# Mutants of a minibinder against a nucleotidyltransferase substrate-binding family protein

The target is a nucleotidyltransferase substrate-binding family protein from Prevotellaceae.

Target sequence: MINIPRWEQRLDSYHKALARLAEIVGASKKRTLNEFERDGLVQRFEFTHELSWKLMKAYAEYQGFDGIGGSRDATRKAFEMSLISDGQSWMDMIKSRSDAAHNYEGSVIDVLVDTIINKYYPLFADFCRKLDALRTDADD

Starting binder sequence: SIEEIIRLNKELRRLMRMVVRVGAGGKTPEDDAFNEAVAAATEEENERLADELQDEHIQIMVRWDELFAEL

Modelled complex:
């Protein structure tokens, strides 16, 4: 057995994080989430996003790119490499995390919850599928 | 219990700050020992630490779901 490339290891972790987020997103489609569930959803969004841009960075570095210093750099590179579409929505995630960190009011959280469920979660799922396809190619 | 869910939420927030600190080079303001350990470690050691913190975060989320389902 050969060592799994770093980006594939990060993809495995991303799958696990996305599964936890998907559970609570799924629940939201069936019933109203209570405040603990909404707080948990926001935290799962933040965690999944953290893993997503680190995965973007690891993949880009595996392809030979360097100079990726943080989440904006990683997101920009991922867009240039066609790992993601809708680069603006991915950049909006960075702002959403910053806003959530500085705001603890329920109304701010409710707007973010809606955005995560309807816009950000589908983007996370699309990214996961893209990287899954690349993993199959890389195994050759 | 509700009390245990609240405790797990606090732990998730703490772990998230640590994951960000290891990965982005920031500091947690309340954890000087952790900050010193990260500063002293090699990049490979910090990547391994970040993986361990990420796995712990996921396991706590699983426990959170289990406790919540019992309510």
């Amino acid at each position: 057995m050969i060592n799994i490339p770093r980006w594939e290891q990060r993809l495995d972790s991303y799958h696990k994080a996305l599964a936890r987020l998907a559970e609570i997103v799924g629940a939201s489609k069936k019933r109203t989430l209570n405040e603990f569930e909404r707080d948990g959803l926001v935290q799962r969004f933040e965690f999944t996003h953290e893993l997503s841009w680190k995965l973007m960075k690891a993949y880009a570095e595996y392809q030979g790119f360097d100079g990726i210093g943080g989440s904006r750099d990683a997101t920009r590179k991922a867009f240039e490499m066609s790992l993601i579409s809708d680069g603006q929505s991915w950049m909006d995630m960075i702002k959403s995390r910053s806003d959530a960190a500085h705001n603890y009011e329920g109304s701010v959280i409710d707007v973010l919850v809606d955005t995560i469920i309807n816009k950000y979660y589908p983007l996370f799922a699309d990214f996961c599928r893209k990287l899954d396809a690349l993993r199959t190619d890389a195994d050759d | 219990s509700i009390e245990e869910i609240i405790r797990l939420n606090k732990e998730l927030r703490r772990l998230m700050r640590m994951v960000v600190r290891v990965g982005a080079g920031g500091k947690t303001p309340e954890d000087d020992a952790f900050n010193e350990a990260v500063a002293a470690a090699t990049e490979e050691e910090n990547e391994r630490l970040a993986d361990e913190l990420q796995d712990e975060h996921i396991q706590i989320m699983v426990r959170w779901d289990e406790l919540f389902a019992e309510l």

All structures here are predicted, and each binding outcome is computed from the modelled interface rather than measured.

1. Mutating binder Asp65 to Lys is predicted to be severely damaging. The aspartate, on helix 3, forms salt bridges with target Arg20 and Arg44, whereas the mutant cannot be placed reliably on the target. The likely cause is that a positive side chain facing these arginines replaces attraction with repulsion. The starting sequence remains the working design.

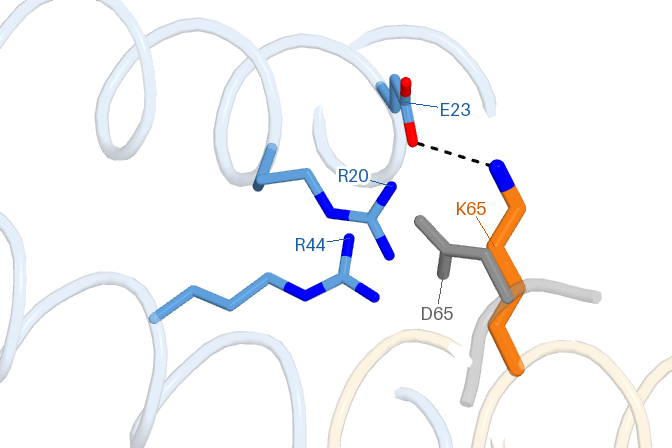
Binder Asp65 to Lys near target Arg20, Glu23 and Arg44, with the old side chain in gray, the new one in orange and target residues in blue. These views use one predicted model apiece and draw its polar contacts as dashes; the description keeps to bonds found in a majority of the models.

2. With binder Met16 to Asn, on helix 1, predicted binding is weaker. Methionine lies against target Glu46, Phe47 and Glu50, while the asparagine mutant yields no dependable model of the complex. A short, polar amide is probably a poor cover for the aromatic ring and the carbon stems of the glutamates.

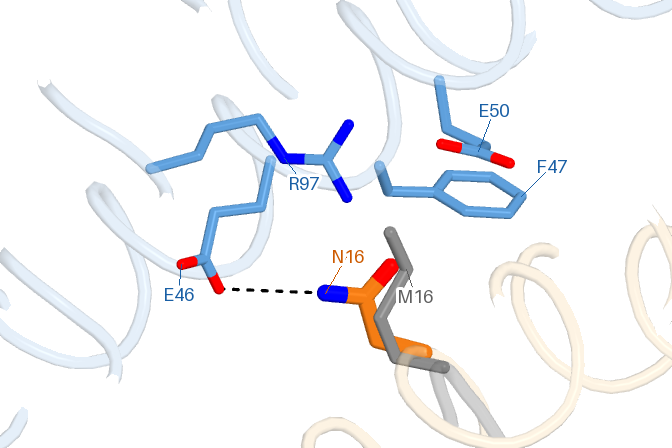
Binder Met16 to Asn, with target Glu46, Phe47, Glu50 and Arg97.

3. Binder Gly23 to Glu, on helix 1, is predicted to be neutral. Glycine only grazes target Lys54. Glutamate rests against that lysine and forms a salt bridge with it, but also approaches the like charge of target Glu50. The gain and the costs appear to cancel, and the mutation is not kept.

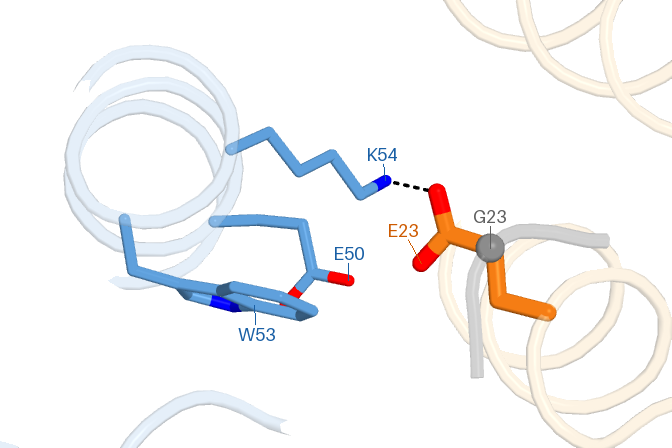
Binder Gly23 to Glu, with target Glu50, Trp53 and Lys54.

4. Binder Met16 to Phe is expected to enhance affinity greatly. The ring meets the same target residues as the methionine: Glu46, Phe47 and Glu50. The benefit therefore probably lies in the quality of the fit, since a broad aromatic face can bury more surface and has less flexibility to lose on binding. This mutant becomes the working design.

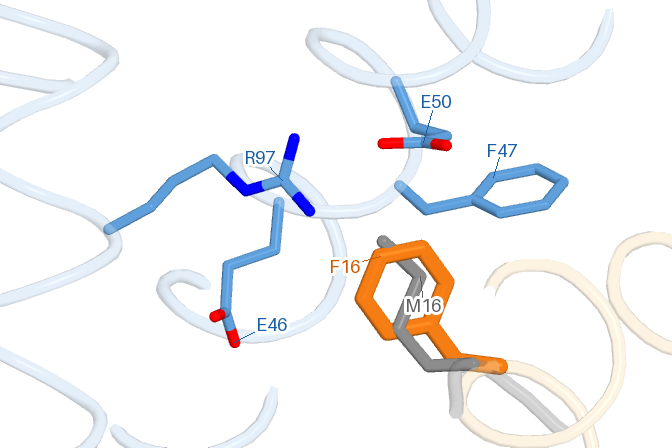
Binder Met16 to Phe, with target Glu46, Phe47, Glu50 and Arg97.

5. Predicted binding is much weaker for binder Leu12 to Glu, on helix 1. Leucine makes only marginal contact with target Gln43, and glutamate engages it more fully, so the contacts do not explain the loss. One possibility is that the carboxylate sheds water at the interface without finding a positive partner.

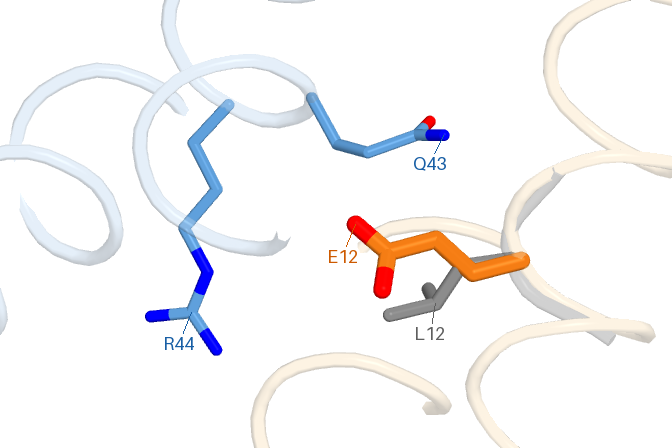
Binder Leu12 to Glu, with target Gln43 and Arg44.

6. On helix 3 of the binder, His57 to Ile is predicted to be advantageous. Both side chains sit against target Phe47, and in the mutant the neighbouring binder Ile58 also reaches target Ala17. A purely hydrocarbon side chain plausibly suits the phenyl ring better than a polar imidazole does here. Ile57 joins Phe16 in the working design.

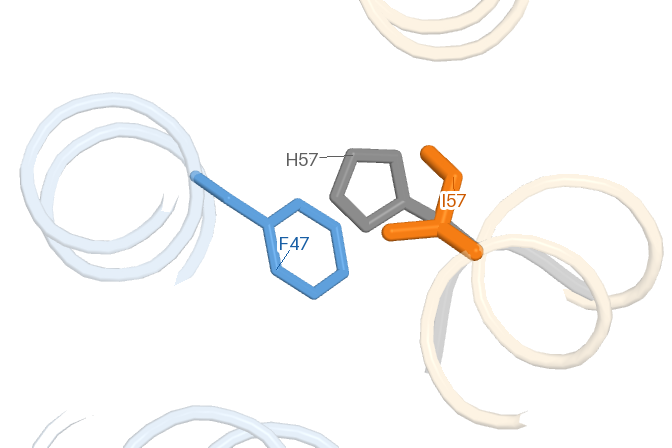
Binder His57 to Ile, with target Phe47.

7. Binder Met61 to Trp, on helix 3, is predicted to be strongly deleterious. Methionine nestles among target Arg20, Arg44 and Phe47, and its backbone hydrogen-bonds to Arg44. Tryptophan retains only Arg20, and the binder shifts on the target. Binder Ile2 leaves target Phe36, and binder Ile58 leaves target Lys16 and Ala17. Binder Trp64 now meets target Gly40, while binder Glu47 pairs with target Lys57 but nears the like charge of target Glu61. The indole seems too bulky for the site.

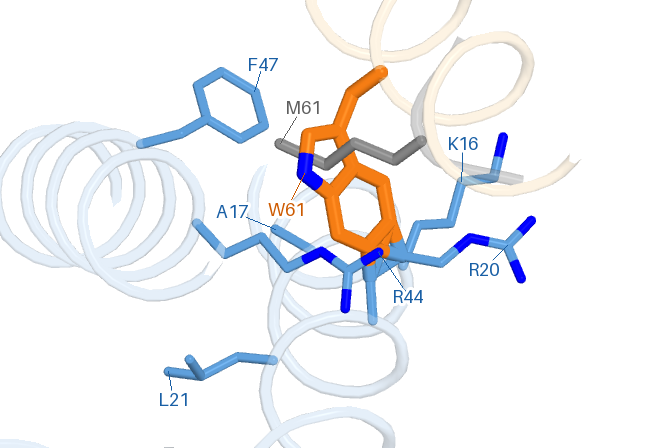
Binder Met61 to Trp, with target residues including Arg20, Arg44 and Phe47.

8. Binder Met61 to Tyr is expected to reduce affinity sharply. Tyrosine still touches target Arg44 and Phe47, but gives up target Arg20 and the backbone hydrogen bond. Elsewhere, binder Asp51 loses its salt bridge to target Arg6, and binder Val62 and Trp64 part from target Arg20 and Phe36, respectively. New contacts with target Phe36 and Gly40 do not make up the difference. A rigid ring probably cannot follow the path of the flexible methionine.

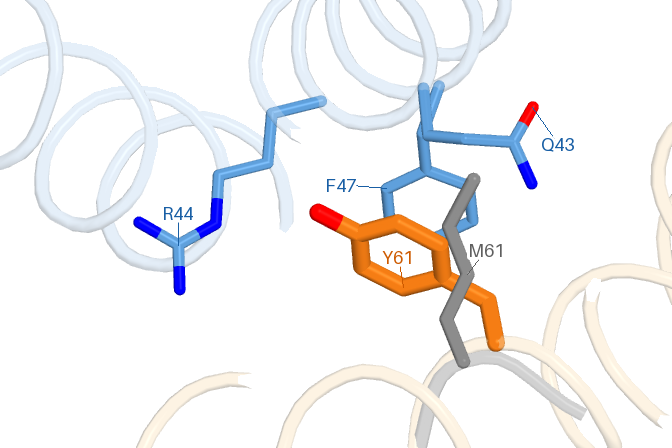
Binder Met61 to Tyr, with the old binder laid onto the new pose beside target Gln43, Arg44 and Phe47.

9. Binder Val20 to Asn, on helix 1, is predicted to be damaging. Valine lightly brushes target Glu50 and Arg97, and asparagine brushes only Glu50. Such faint contacts explain little, although a polar amide may be less suited to a position one helical turn from binder Phe16.

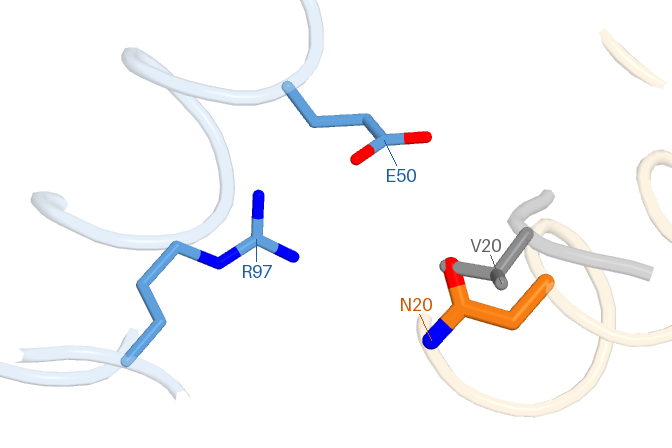
Binder Val20 to Asn, with target Glu50 and Arg97.

10. At the start of helix 1, binder Ile2 to Val is predicted to be tolerated. Either residue leans on target Phe36, which suggests that the extra carbon of isoleucine adds little. With no clear gain, the working design keeps Ile2.

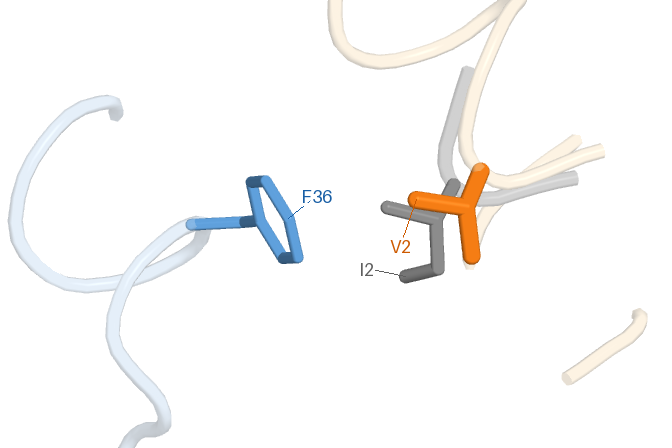
Binder Ile2 to Val, with target Phe36.

11. With binder Gly23 to Gln, predicted binding is weaker. Glutamine lies along target Lys54, which glycine scarcely reaches, but cannot form the salt bridge that glutamate does. Binder Trp64 gains contact with target Ile24, while binder Glu47 loses its packing against target Arg6. A long side chain at position 23 may carry a cost that charge pairing repays and a neutral amide does not.

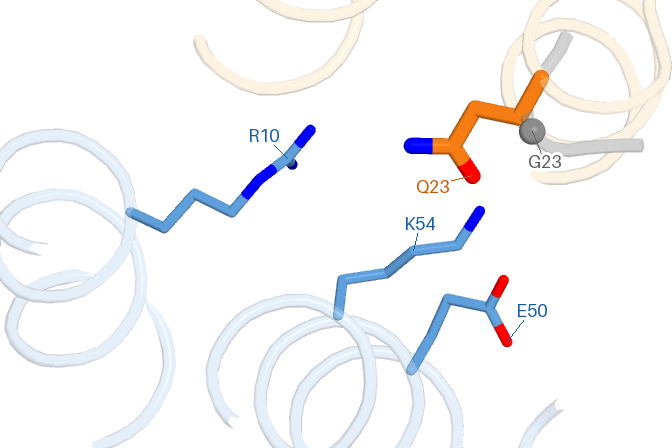
Binder Gly23 to Gln, with target Arg10, Glu50 and Lys54.

12. Binder Met61 to Val is predicted to be highly damaging. Valine stays in touch with target Arg20 and Arg44 but falls short of Phe47, and the backbone hydrogen bond to Arg44 disappears. Binder Glu47 and Phe68 also release target Arg6 and Asn34, respectively, although new contacts form with target Gln43 and Ile24. Taken with the aromatic mutants, this suggests that the site needs a side chain both long and slender.

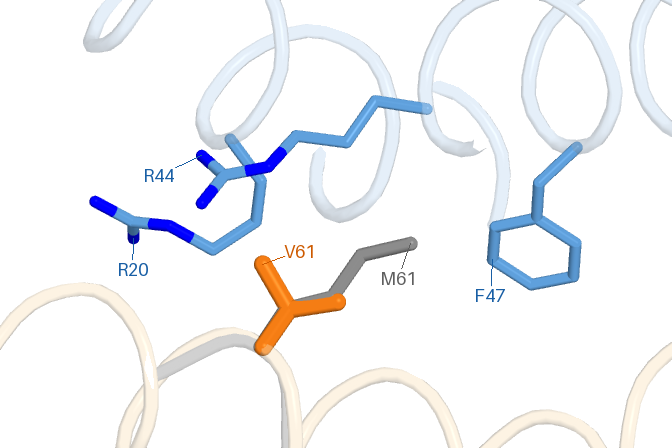
Binder Met61 to Val, with target Arg20, Arg44 and Phe47.

13. Binder Ile6 to Ala, on helix 1, is expected to leave affinity about the same. Alanine keeps only a trace of the isoleucine's contact with target Phe36. Binder Trp64 also slips off that ring, and binder Glu47 sits less closely against target Arg6. The packing at position 6 appears dispensable, but the mutation is not adopted.

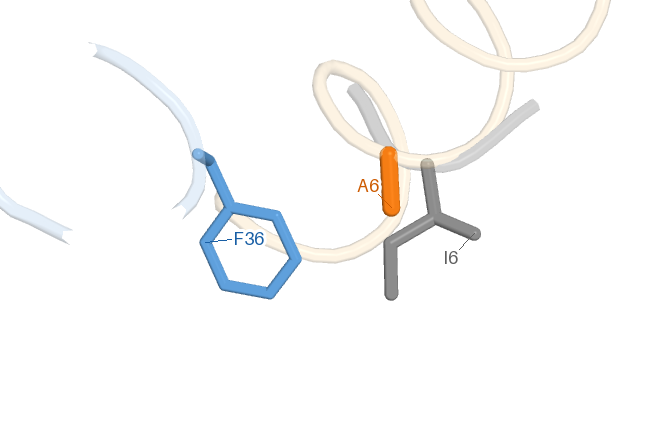
Binder Ile6 to Ala, with target Phe36.

14. Binder Leu12 to Pro is predicted to be deleterious. Both residues merely skim target Gln43. Elsewhere, the backbone of binder Asn9 gains a hydrogen bond to that glutamine, and binder Glu47 loses packing with target Arg6. The more likely cause lies within the binder, because proline lacks an amide hydrogen and tends to distort a helix.

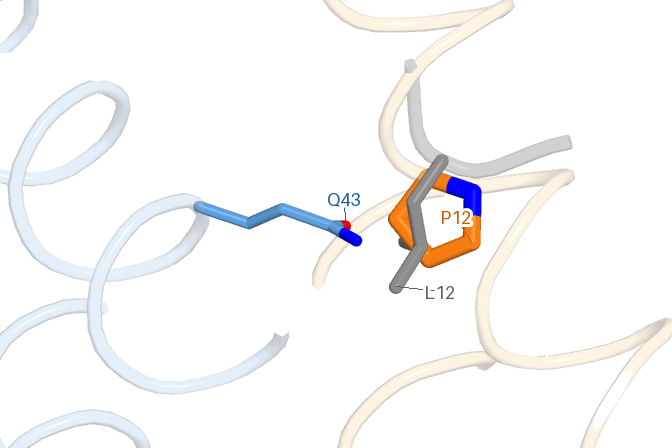
Binder Leu12 to Pro, with target Gln43.

15. Predicted binding is far weaker for binder Phe16 to Lys. Lysine forms a salt bridge with target Glu46, but the ring's packing across target Glu46, Phe47 and Glu50 is gone. Helix 1 gains hydrogen bonds to target Phe36 and Gln43, while helix 3 loses packing at target Arg6, Asn34 and Phe36. Despite its acidic residues, the patch facing position 16 seems to reward nonpolar coverage above a complementary charge.

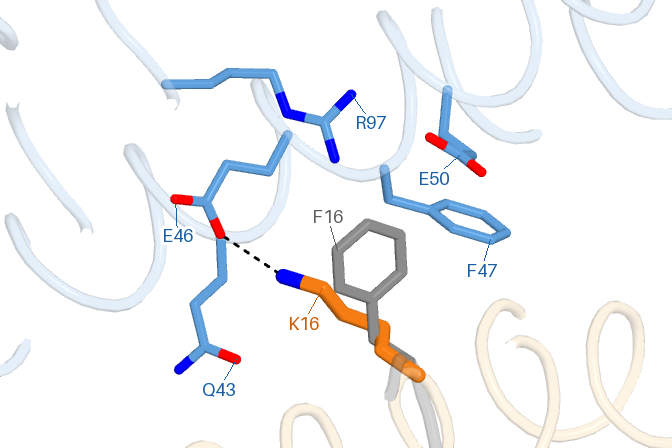
Binder Phe16 to Lys, with target residues including Glu46, Phe47 and Glu50.

16. Binder Glu47 to Asp, on helix 3, is predicted to be neutral. The shorter acid preserves both the packing and the salt bridge with target Arg6, and adds a bridge to target Arg10. The added ion pair may bring little because water competes for both charges. The working design retains Glu47.

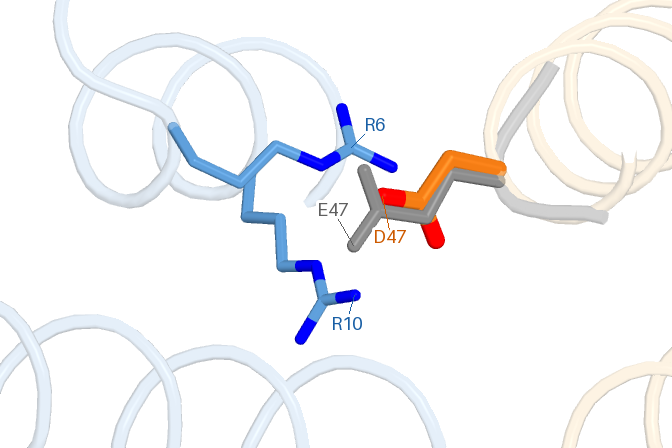
Binder Glu47 to Asp, with target Arg6 and Arg10.

17. Binder Ile6 to Phe leaves predicted binding essentially unchanged. Isoleucine rests on target Phe36, whereas the new ring finds no lasting partner on the target. As with alanine, giving up this contact seems to cost little, and the working design is unaltered.

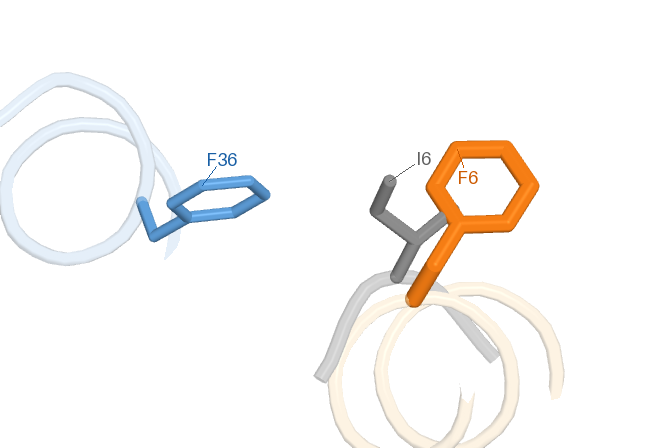
Binder Ile6 to Phe, with target Phe36.

18. On helix 3, binder Ile58 to Leu is predicted to be tolerated. Both isomers cover target Lys16, Ala17 and Phe47, although in the mutant binder Glu47 is less snug against target Arg6. This surface appears to accept either branching pattern, and Ile58 stays.

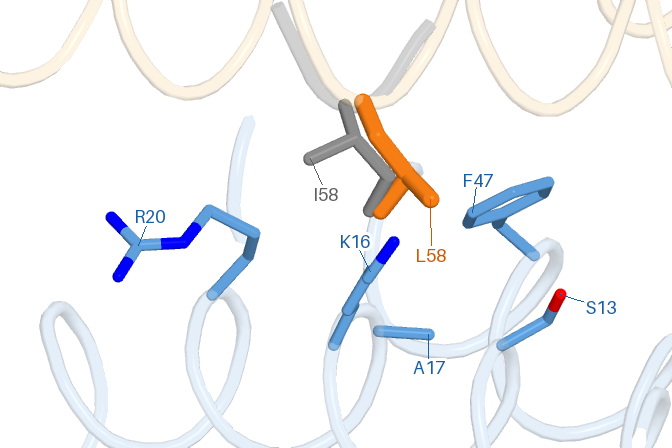
Binder Ile58 to Leu, with target residues including Lys16, Ala17 and Phe47.

19. Binder Asn9 to Leu, on helix 1, is predicted to be beneficial. Asparagine has only glancing contact with target Phe36 and Gln43. Leucine settles against Phe36, and its backbone hydrogen-bonds to Gln43. A nonpolar side chain probably matches the ring better, and leucine's preference for helices may also help. The mutation enters the working design.

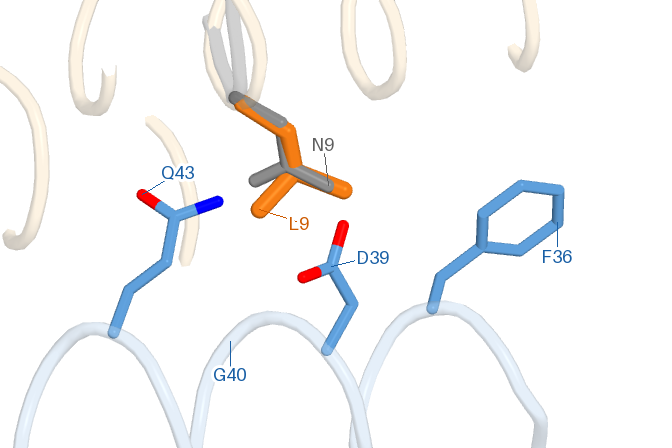
Binder Asn9 to Leu, with target Phe36, Asp39, Gly40 and Gln43.

The best design overall combines Met16 to Phe, His57 to Ile and Asn9 to Leu. Its interface is modelled with confidence, and its predicted binding is much stronger than that of the starting binder.

Final binder sequence: SIEEIIRLLKELRRLFRMVVRVGAGGKTPEDDAFNEAVAAATEEENERLADELQDEIIQIMVRWDELFAEL

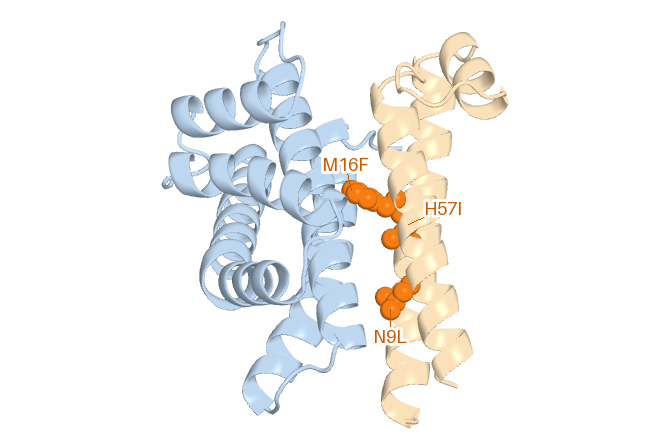
The final complex, with the target in pale blue, the binder in pale orange and the side chains that differ from the start as orange spheres.

The predictions favor a binder that surrounds target Phe47 with well-fitted nonpolar side chains. Among the residues tried, this means phenylalanine at binder position 16, isoleucine at 57, isoleucine or leucine at 58, and a long, flexible methionine at 61. Beside this cluster, they favor an acid at binder position 65 to pair with target Arg20 and Arg44. Against target Phe36, leucine is preferred to asparagine at binder position 9, while positions 2 and 6 are more forgiving. Either acid at binder position 47 serves to meet target Arg6.

The changes to avoid in the binder, according to the same predictions, are a positive charge at 65, aromatic or short branched residues at 61, and polar or charged residues at 16. Positions with only faint target contact also need care: Leu12 is favored over glutamate or proline, Val20 over asparagine, and Gly23 over glutamine. Across these mutants, the gains in predicted affinity come from better-suited hydrophobic side chains, while added salt bridges bring no net benefit.